A phenylalanine in a loop near the amino terminus of the target, Cysteine-rich KTR, lay at the center of the site, where two strands and a helix of a 93-residue minibinder met. All structures and outcomes described here were predicted by a structural model and remain plausible but untested.

Target sequence: MDIIPFENTWPYDKIGEDIYINECPYCGTRNILTAMKVKDLEWAKEEIKTYINMPCCHKRMHIVFADEDYLWTTEPLRRRERKA

Starting binder: SKLRRMDMIAIWIDKNGEELIFEVPLEYYVSKSGIVENPIAEIFENGVLIERKILKAKTPMELFNVLEDFIEDFGDRNGLKDMELYAVRRKHQ

Predicted structure:
Amino acid sequence: MDIIPFENTWPYDKIGEDIYINECPYCGTRNILTAMKVKDLEWAKEEIKTYINMPCCHKRMHIVFADEDYLWTTEPLRRRERKA
Amino acid sequence: SKLRRMDMIAIWIDKNGEELIFEVPLEYYVSKSGIVENPIAEIFENGVLIERKILKAKTPMELFNVLEDFIEDFGDRNGLKDMELYAVRRKHQ
Repeated sequence: MDIIPFENTWPYDKIGEDIYINECPYCGTRNILTAMKVKDLEWAKEEIKTYINMPCCHKRMHIVFADEDYLWTTEPLRRRERKA
Repeated sequence: SKLRRMDMIAIWIDKNGEELIFEVPLEYYVSKSGIVENPIAEIFENGVLIERKILKAKTPMELFNVLEDFIEDFGDRNGLKDMELYAVRRKHQ
């Protein structure tokens, strides 16, 4: 069982051969069809580092691995406002 | 709509340095257009359900923010501070 900081996760959706991110964590654009190939995703599942260049804002998401539901990233993708 | 699951662990450390560990499963659906539907989070301690909440969120970003707020509020209501939140992932095997 592996754990990561929650801030370093992002959900993705695989529909057929296409890899989507429902909302860009950087700019908020919805329903992003990434250039990631299924082969790249399968390599990420084997802990081969990769990245996604976001077509909406050109930011690079650095991925250290993936499972069926989440991408694990090197940097936090969410900024959490702490409540007092 | 596709069913999605995120399994999480929330950890607080008490004043004696002991970890207080809670399991926080989240289930939700995602429509073809990327809309989050029917998100439900639960908080378990040692396999016992403590709380359940239907979250109000429409996007994955909003869902994670609302989830974090729910978990942090739970800690506040129970006098706990300095939450660490982790996602639990299974490798493809």

Binder Met8, Phe64, Glu68 and Leu85 surrounded this residue, target Phe6, while the backbones of binder Leu85, Ala87 and Arg89 paired with target Phe6, Ile4 and Asp2. Each mutant was made from the template, the best binder up to that point.

## Mutant 1

Isoleucine went in place of Met61, which touched target Trp10, and phenylalanine in place of Leu80, which had no lasting contact. The mutant ranked better and became the template. Ile61 reached target Pro11 as well as Trp10, and binder Met6 settled against target Thr9. A branched hydrophobic side chain may have suited those rings, though neither replacement was tested alone.

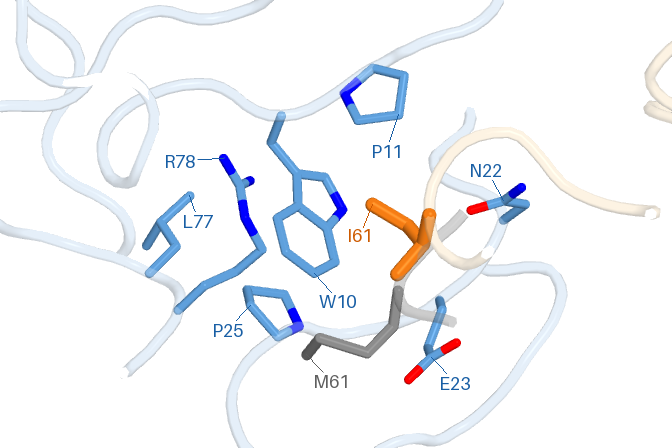
Isoleucine (orange) in place of Met61 (gray), with target residues including Trp10 and Pro11 in blue. Here and below, any dashes link polar atoms that lie close in one sampled model; a bond that most other predictions lack is treated as absent in the text.

## Mutant 2

Leucine in place of Ala87 came with lysine in place of Arg90. Ala87 paired with target Ile4 and touched Trp72; Arg90 had no steady partner. Predicted binding was greatly reduced. The binder shifted, Leu87 took over target Phe6 from Leu85, and Lys90 met target Met1. The larger side chain at 87 probably strained the original strand pairing.

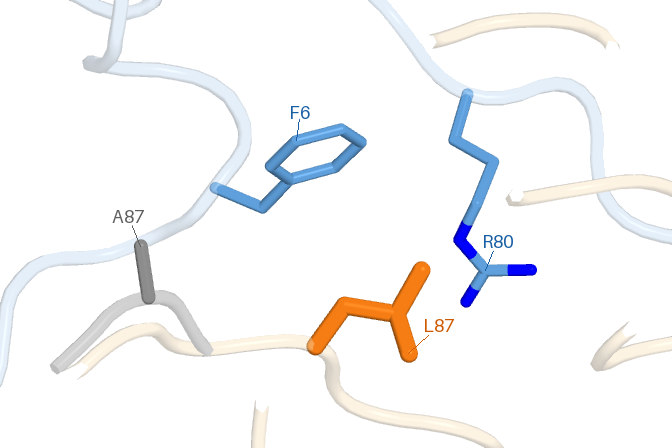
Leucine in place of Ala87 near target Phe6 and Arg80, with the old binder overlaid on the new pose.

## Mutant 3

Tyrosines went in place of binder Leu3 and Asp69, neither in steady contact with the target. This mutant ranked far worse. Neither tyrosine found a partner, and binder Lys2 and Arg4 lost salt bridges to target Asp69 and Asp13, suggesting an indirect cost.

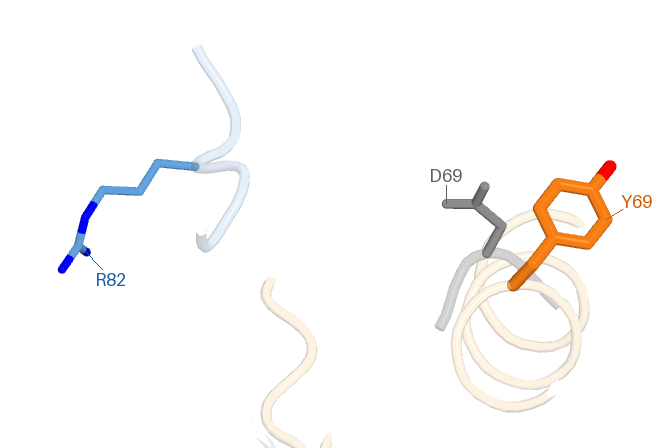
Tyrosine in place of binder Asp69, near target Arg82.

## Mutant 4

The only replacement was aspartate in place of Pro60, a helix residue resting on target Pro11. The mutant was predicted to bind more tightly and was carried forward. Asp60 kept that contact, while binder Lys2 gained a salt bridge to target Asp13. Exchanging the rigid proline may have let the binder settle more favorably.

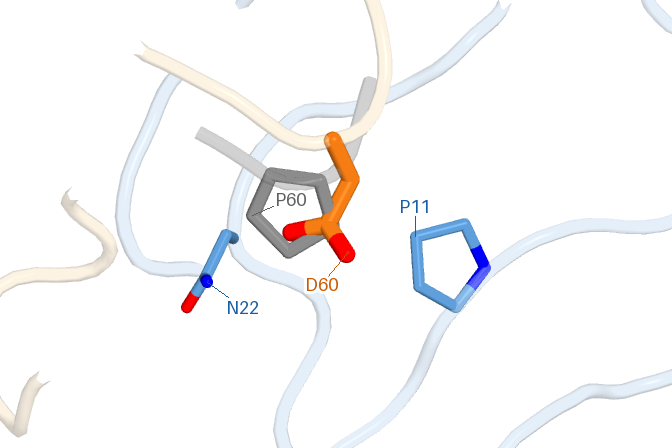
Aspartate in place of Pro60, beside target Pro11 and Asn22.

## Mutant 5

Glutamine went in place of Ala87, which contacted target Ile4 and Trp72, and isoleucine in place of Lys91, by then without a steady partner. Together they were expected to hurt. Gln87 kept the backbone pairing and reached target Thr9 and Tyr70, but binder Met6 lost Thr9. Glutamine's new hydrogen bond to Thr9 may not have repaid the crowding.

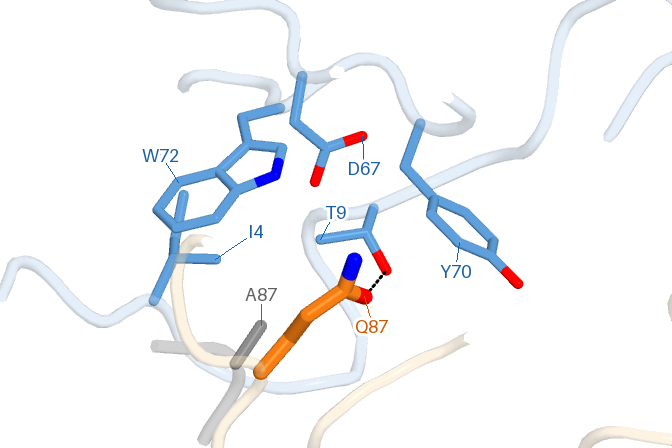
Glutamine in place of Ala87, among target Ile4, Thr9, Tyr70 and Trp72.

## Mutant 6

This mutant had phenylalanine in place of Leu67, which grazed target Phe6, and isoleucine in place of Arg89, which lay against target Asp2, Phe65 and Trp72 and formed a salt bridge with Glu47. It ranked worse. Phe67 sat more firmly on Phe6, and Ile89 kept every partner except Glu47, making the lost charge pair a likely cause.

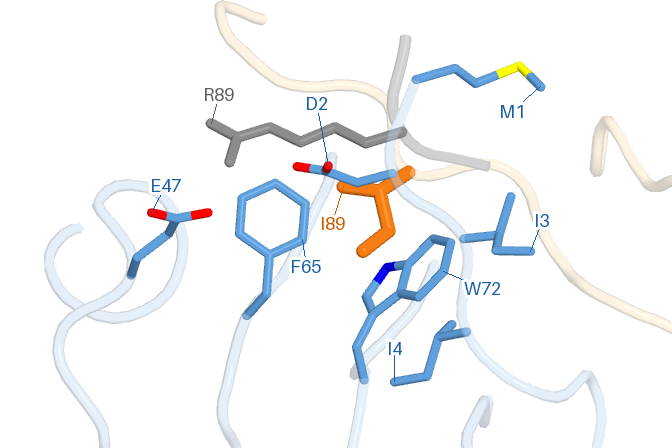
Isoleucine in place of Arg89, near target Asp2, Glu47, Phe65 and Trp72.

## Mutant 7

Glutamate in place of Asp60, which touched target Pro11, accompanied leucine in place of Ala87, the partner of target Ile4 and Trp72. The pair was predicted to diminish binding. Glu60 added a hydrogen bond to target Asn22, but Leu87 again displaced Leu85 from target Phe6, a shift that probably outweighed it.

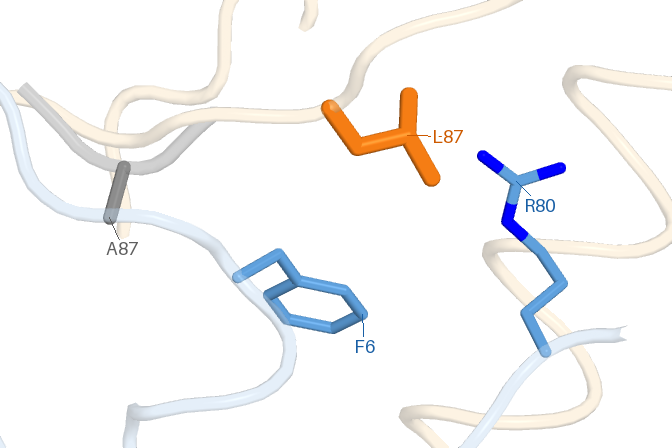
Leucine in place of Ala87 by target Phe6 and Arg80, with the old binder superimposed on the new pose.

## Mutant 8

Leucine in place of Ala87 was then tried alone, at the same spot beside target Ile4 and Trp72. Predicted binding was reduced. Leu87 moved onto target Phe6, and binder Arg89 paired with Ile4. This replacement was thus enough to slide the strand by two residues, presumably because leucine fitted poorly in alanine's space.

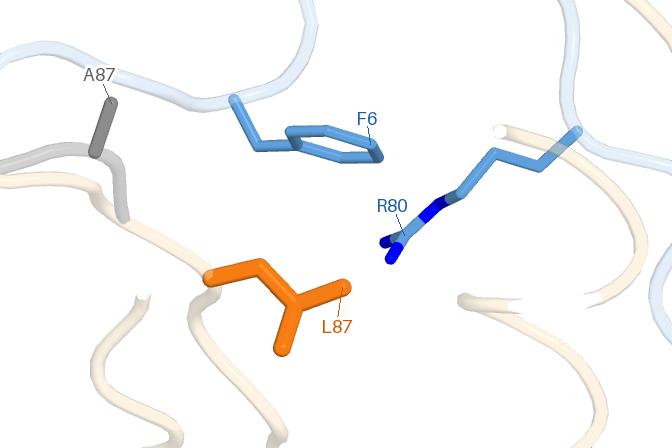
Leucine in place of Ala87, with target Phe6 and Arg80 and the old binder aligned to the new pose.

## Mutant 9

Threonine went in place of Lys91, a loop residue with no stable hold on the target. Predicted binding was essentially unchanged, and the template stayed. Thr91 made no lasting contact either, so the charge there seemed dispensable.

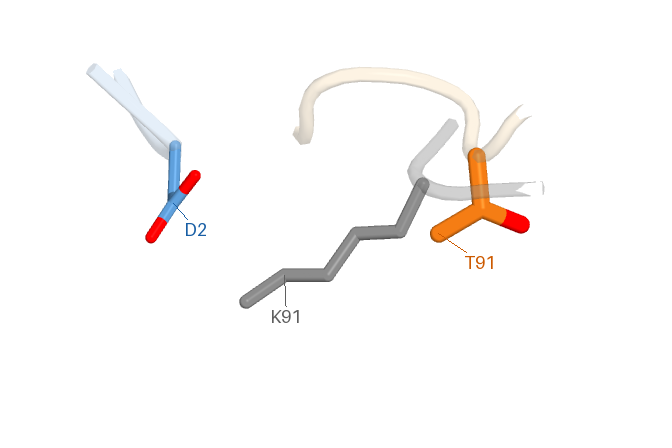
Threonine in place of Lys91, near target Asp2.

## Mutant 10

Lysine went in place of Glu19 on a strand, and alanine in place of Val66 on the helix; neither original engaged the target. The mutant ranked better and became the template. The new residues also lacked steady contacts, leaving the gain unexplained.

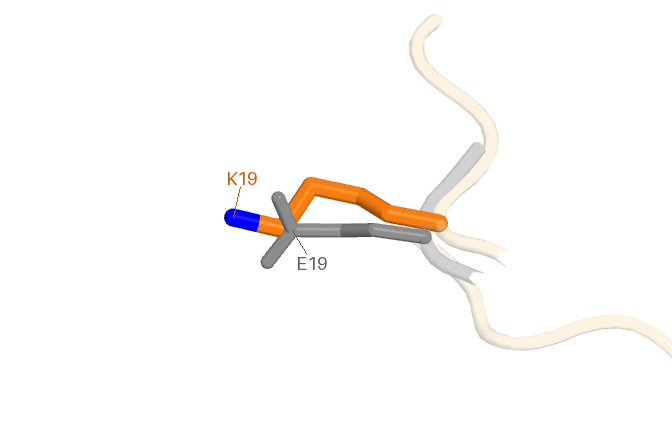
Lysine in place of Glu19, with no target residue close enough to draw.

## Mutant 11

Asparagine was put in place of Leu67, which now leaned on target Phe6. The mutant ranked about the same and was not kept. Asn67 only brushed the ring, while binder Tyr28 and Phe64 gained packing against target Tyr70, perhaps compensating.

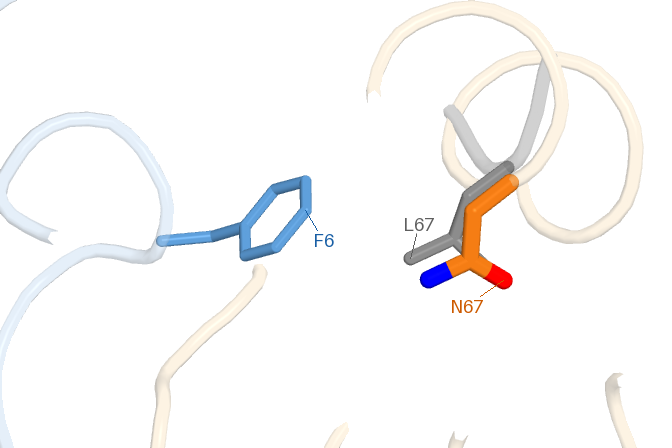
Asparagine in place of Leu67, beside target Phe6.

## Mutant 12

Phenylalanine in place of Asp60 came with isoleucine in place of Val88. Asp60 had touched target Trp10 and Pro11, close to the like charge of Glu23, and Val88 had touched target Ile3. The mutant was predicted to bind more weakly. Phe60 packed against Glu23 as binder Ile61 lost that packing, and Ile88 traded Ile3 for target Met1. Either disturbance could have outweighed relief of the charge repulsion.

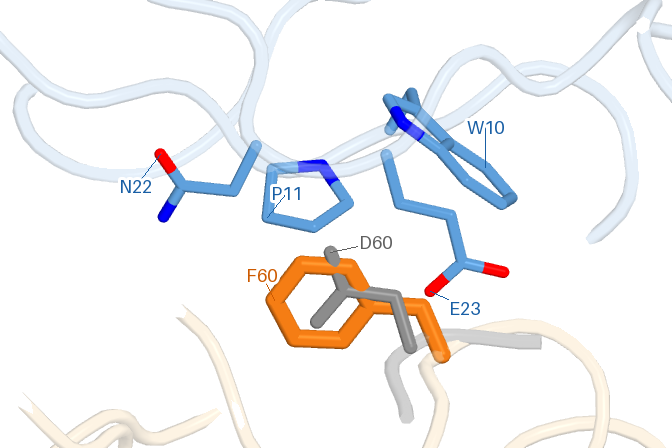
Phenylalanine in place of Asp60, near target Trp10, Pro11 and Glu23.

## Mutant 13

Tryptophan went in place of Ile35, which skimmed target Arg30, and glutamine in place of Phe64, which touched target Phe6, Trp10, Pro11 and Arg78. Predicted binding was about level, so the template stood. Trp35 lay against Arg30, while Gln64 lost Pro11 but hydrogen-bonded to Arg78. Gains and losses may have cancelled.

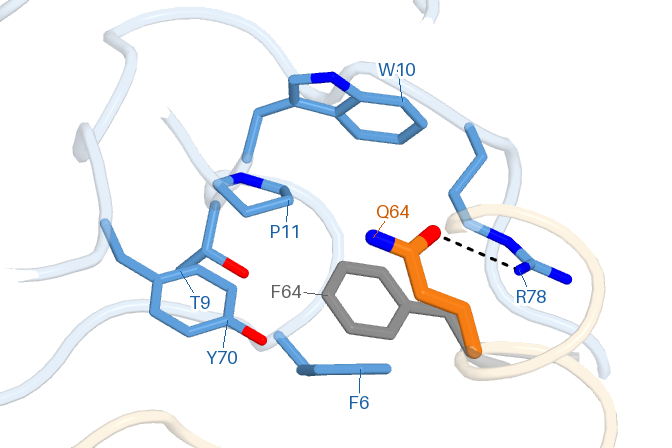
Glutamine in place of Phe64, among target Phe6, Trp10, Pro11 and Arg78.

## Mutant 14

Glutamine in place of Ile61, which touched target Trp10 and Glu23, joined tryptophan in place of Arg89, the partner of target Asp2, Glu47, Phe65 and Trp72. The combination was expected to hurt greatly. Gln61 packed against Trp10 and target Arg78, and Trp89 lost the Glu47 salt bridge, although binder Lys91 picked one up. Both a polar group beside Trp10 and the missing arginine may have contributed.

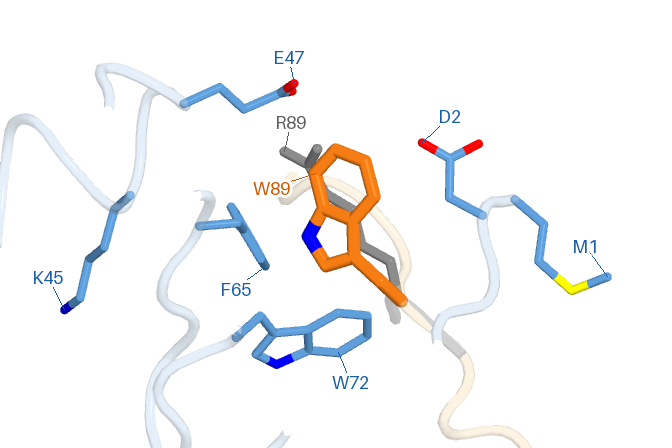
Tryptophan in place of Arg89, near target Asp2, Glu47, Phe65 and Trp72.

## Mutant 15

Tyrosine went in place of binder Glu68, which touched target Phe6 and formed a salt bridge with Arg80, and leucine in place of Ala87, paired with target Ile4. The mutant ranked worse. Tyr68 exchanged the salt bridge for a hydrogen bond to target Glu7. Leu87 stayed in register this time, against target Thr9, Tyr70 and Trp72, but binder Met6 again lost Thr9, consistent with crowding.

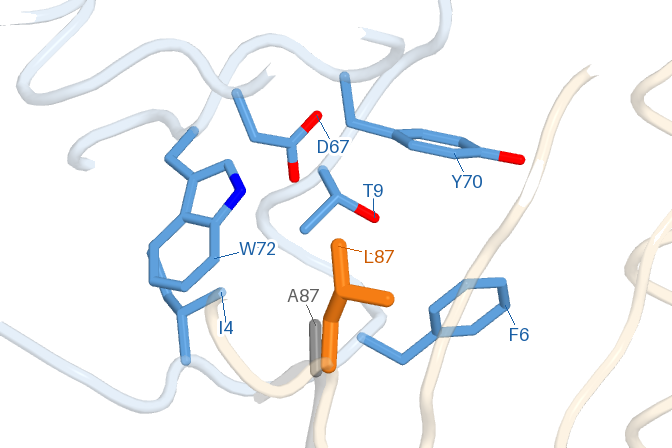
Leucine in place of Ala87, among target Ile4, Thr9, Tyr70 and Trp72.

## Mutant 16

Lysine was tried in place of Arg5, which made a backbone hydrogen bond with target Asp69. Predicted binding hardly moved, and arginine stayed. Lys5 kept the bond, which probably depended little on the side chain.

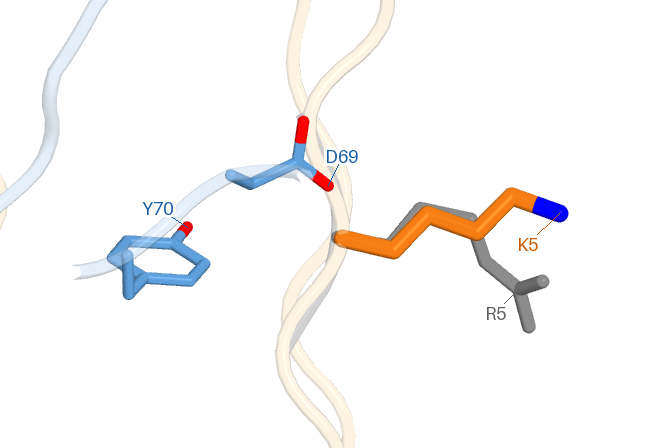
Lysine in place of Arg5, beside target Asp69 and Tyr70.

## Mutant 17

Tyrosine in place of Asn65, in faint contact with target Arg80 and Glu81, accompanied isoleucine in place of Val88, which rested on target Ile3. These replacements were predicted to diminish binding. Tyr65 reached target Arg78, but Ile88 only grazed target Asp2, Ile3 and Trp72. Both Ile88 mutants loosened the Ile3 contact, a possible cause that was never isolated.

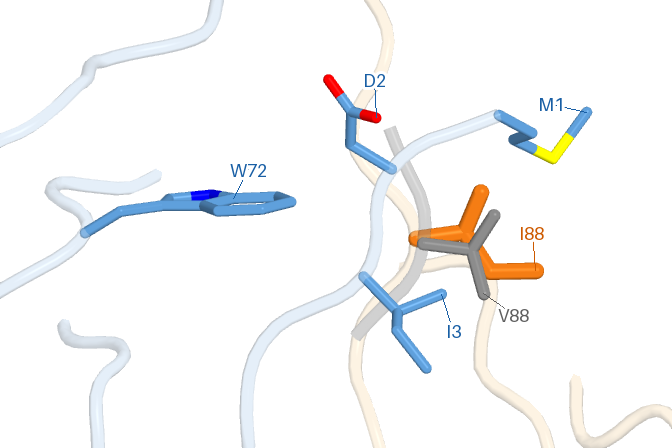
Isoleucine in place of Val88, near target Asp2, Ile3 and Trp72.

## The resulting design

Mutant 10 was the best overall and ranked far better than the start. It carried Lys19, Asp60, Ile61, Ala66 and Phe80.

Final binder: SKLRRMDMIAIWIDKNGEKLIFEVPLEYYVSKSGIVENPIAEIFENGVLIERKILKAKTDIELFNALEDFIEDFGDRNGFKDMELYAVRRKHQ

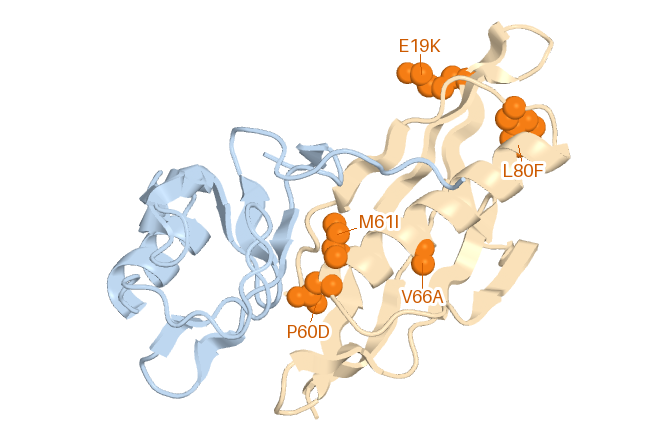
The final complex, with the target pale blue, the binder pale orange and side chains that differ from the start as orange spheres.

The predictions favored a binder whose Leu85, Ala87 and Arg89 paired with the target's amino-terminal backbone. Position 87 appeared to need a small side chain: every mutant with leucine or glutamine there ranked lower and separated binder Met6 from target Thr9. Valine at 88, against target Ile3, and arginine at 89, spanning target Phe65, Trp72 and Glu47, were also preferred, though on evidence from paired replacements.

On the helix, the predictions favored Asp60 and hydrophobic Ile61 beside target Trp10 and Pro11, with acidic residues at 68, 69 and 72 facing target Arg80. Binder Lys2 and Arg4 likewise complemented target Asp13 and Asp69. Around target Phe6, the packing from binder Met6, Met8, Phe64, Leu67 and Leu85 was hydrophobic, although 64 and 67 tolerated amides. The changes to avoid were added bulk at 87 or 88, an uncharged residue at 89, and replacements that broke the flanking salt bridges.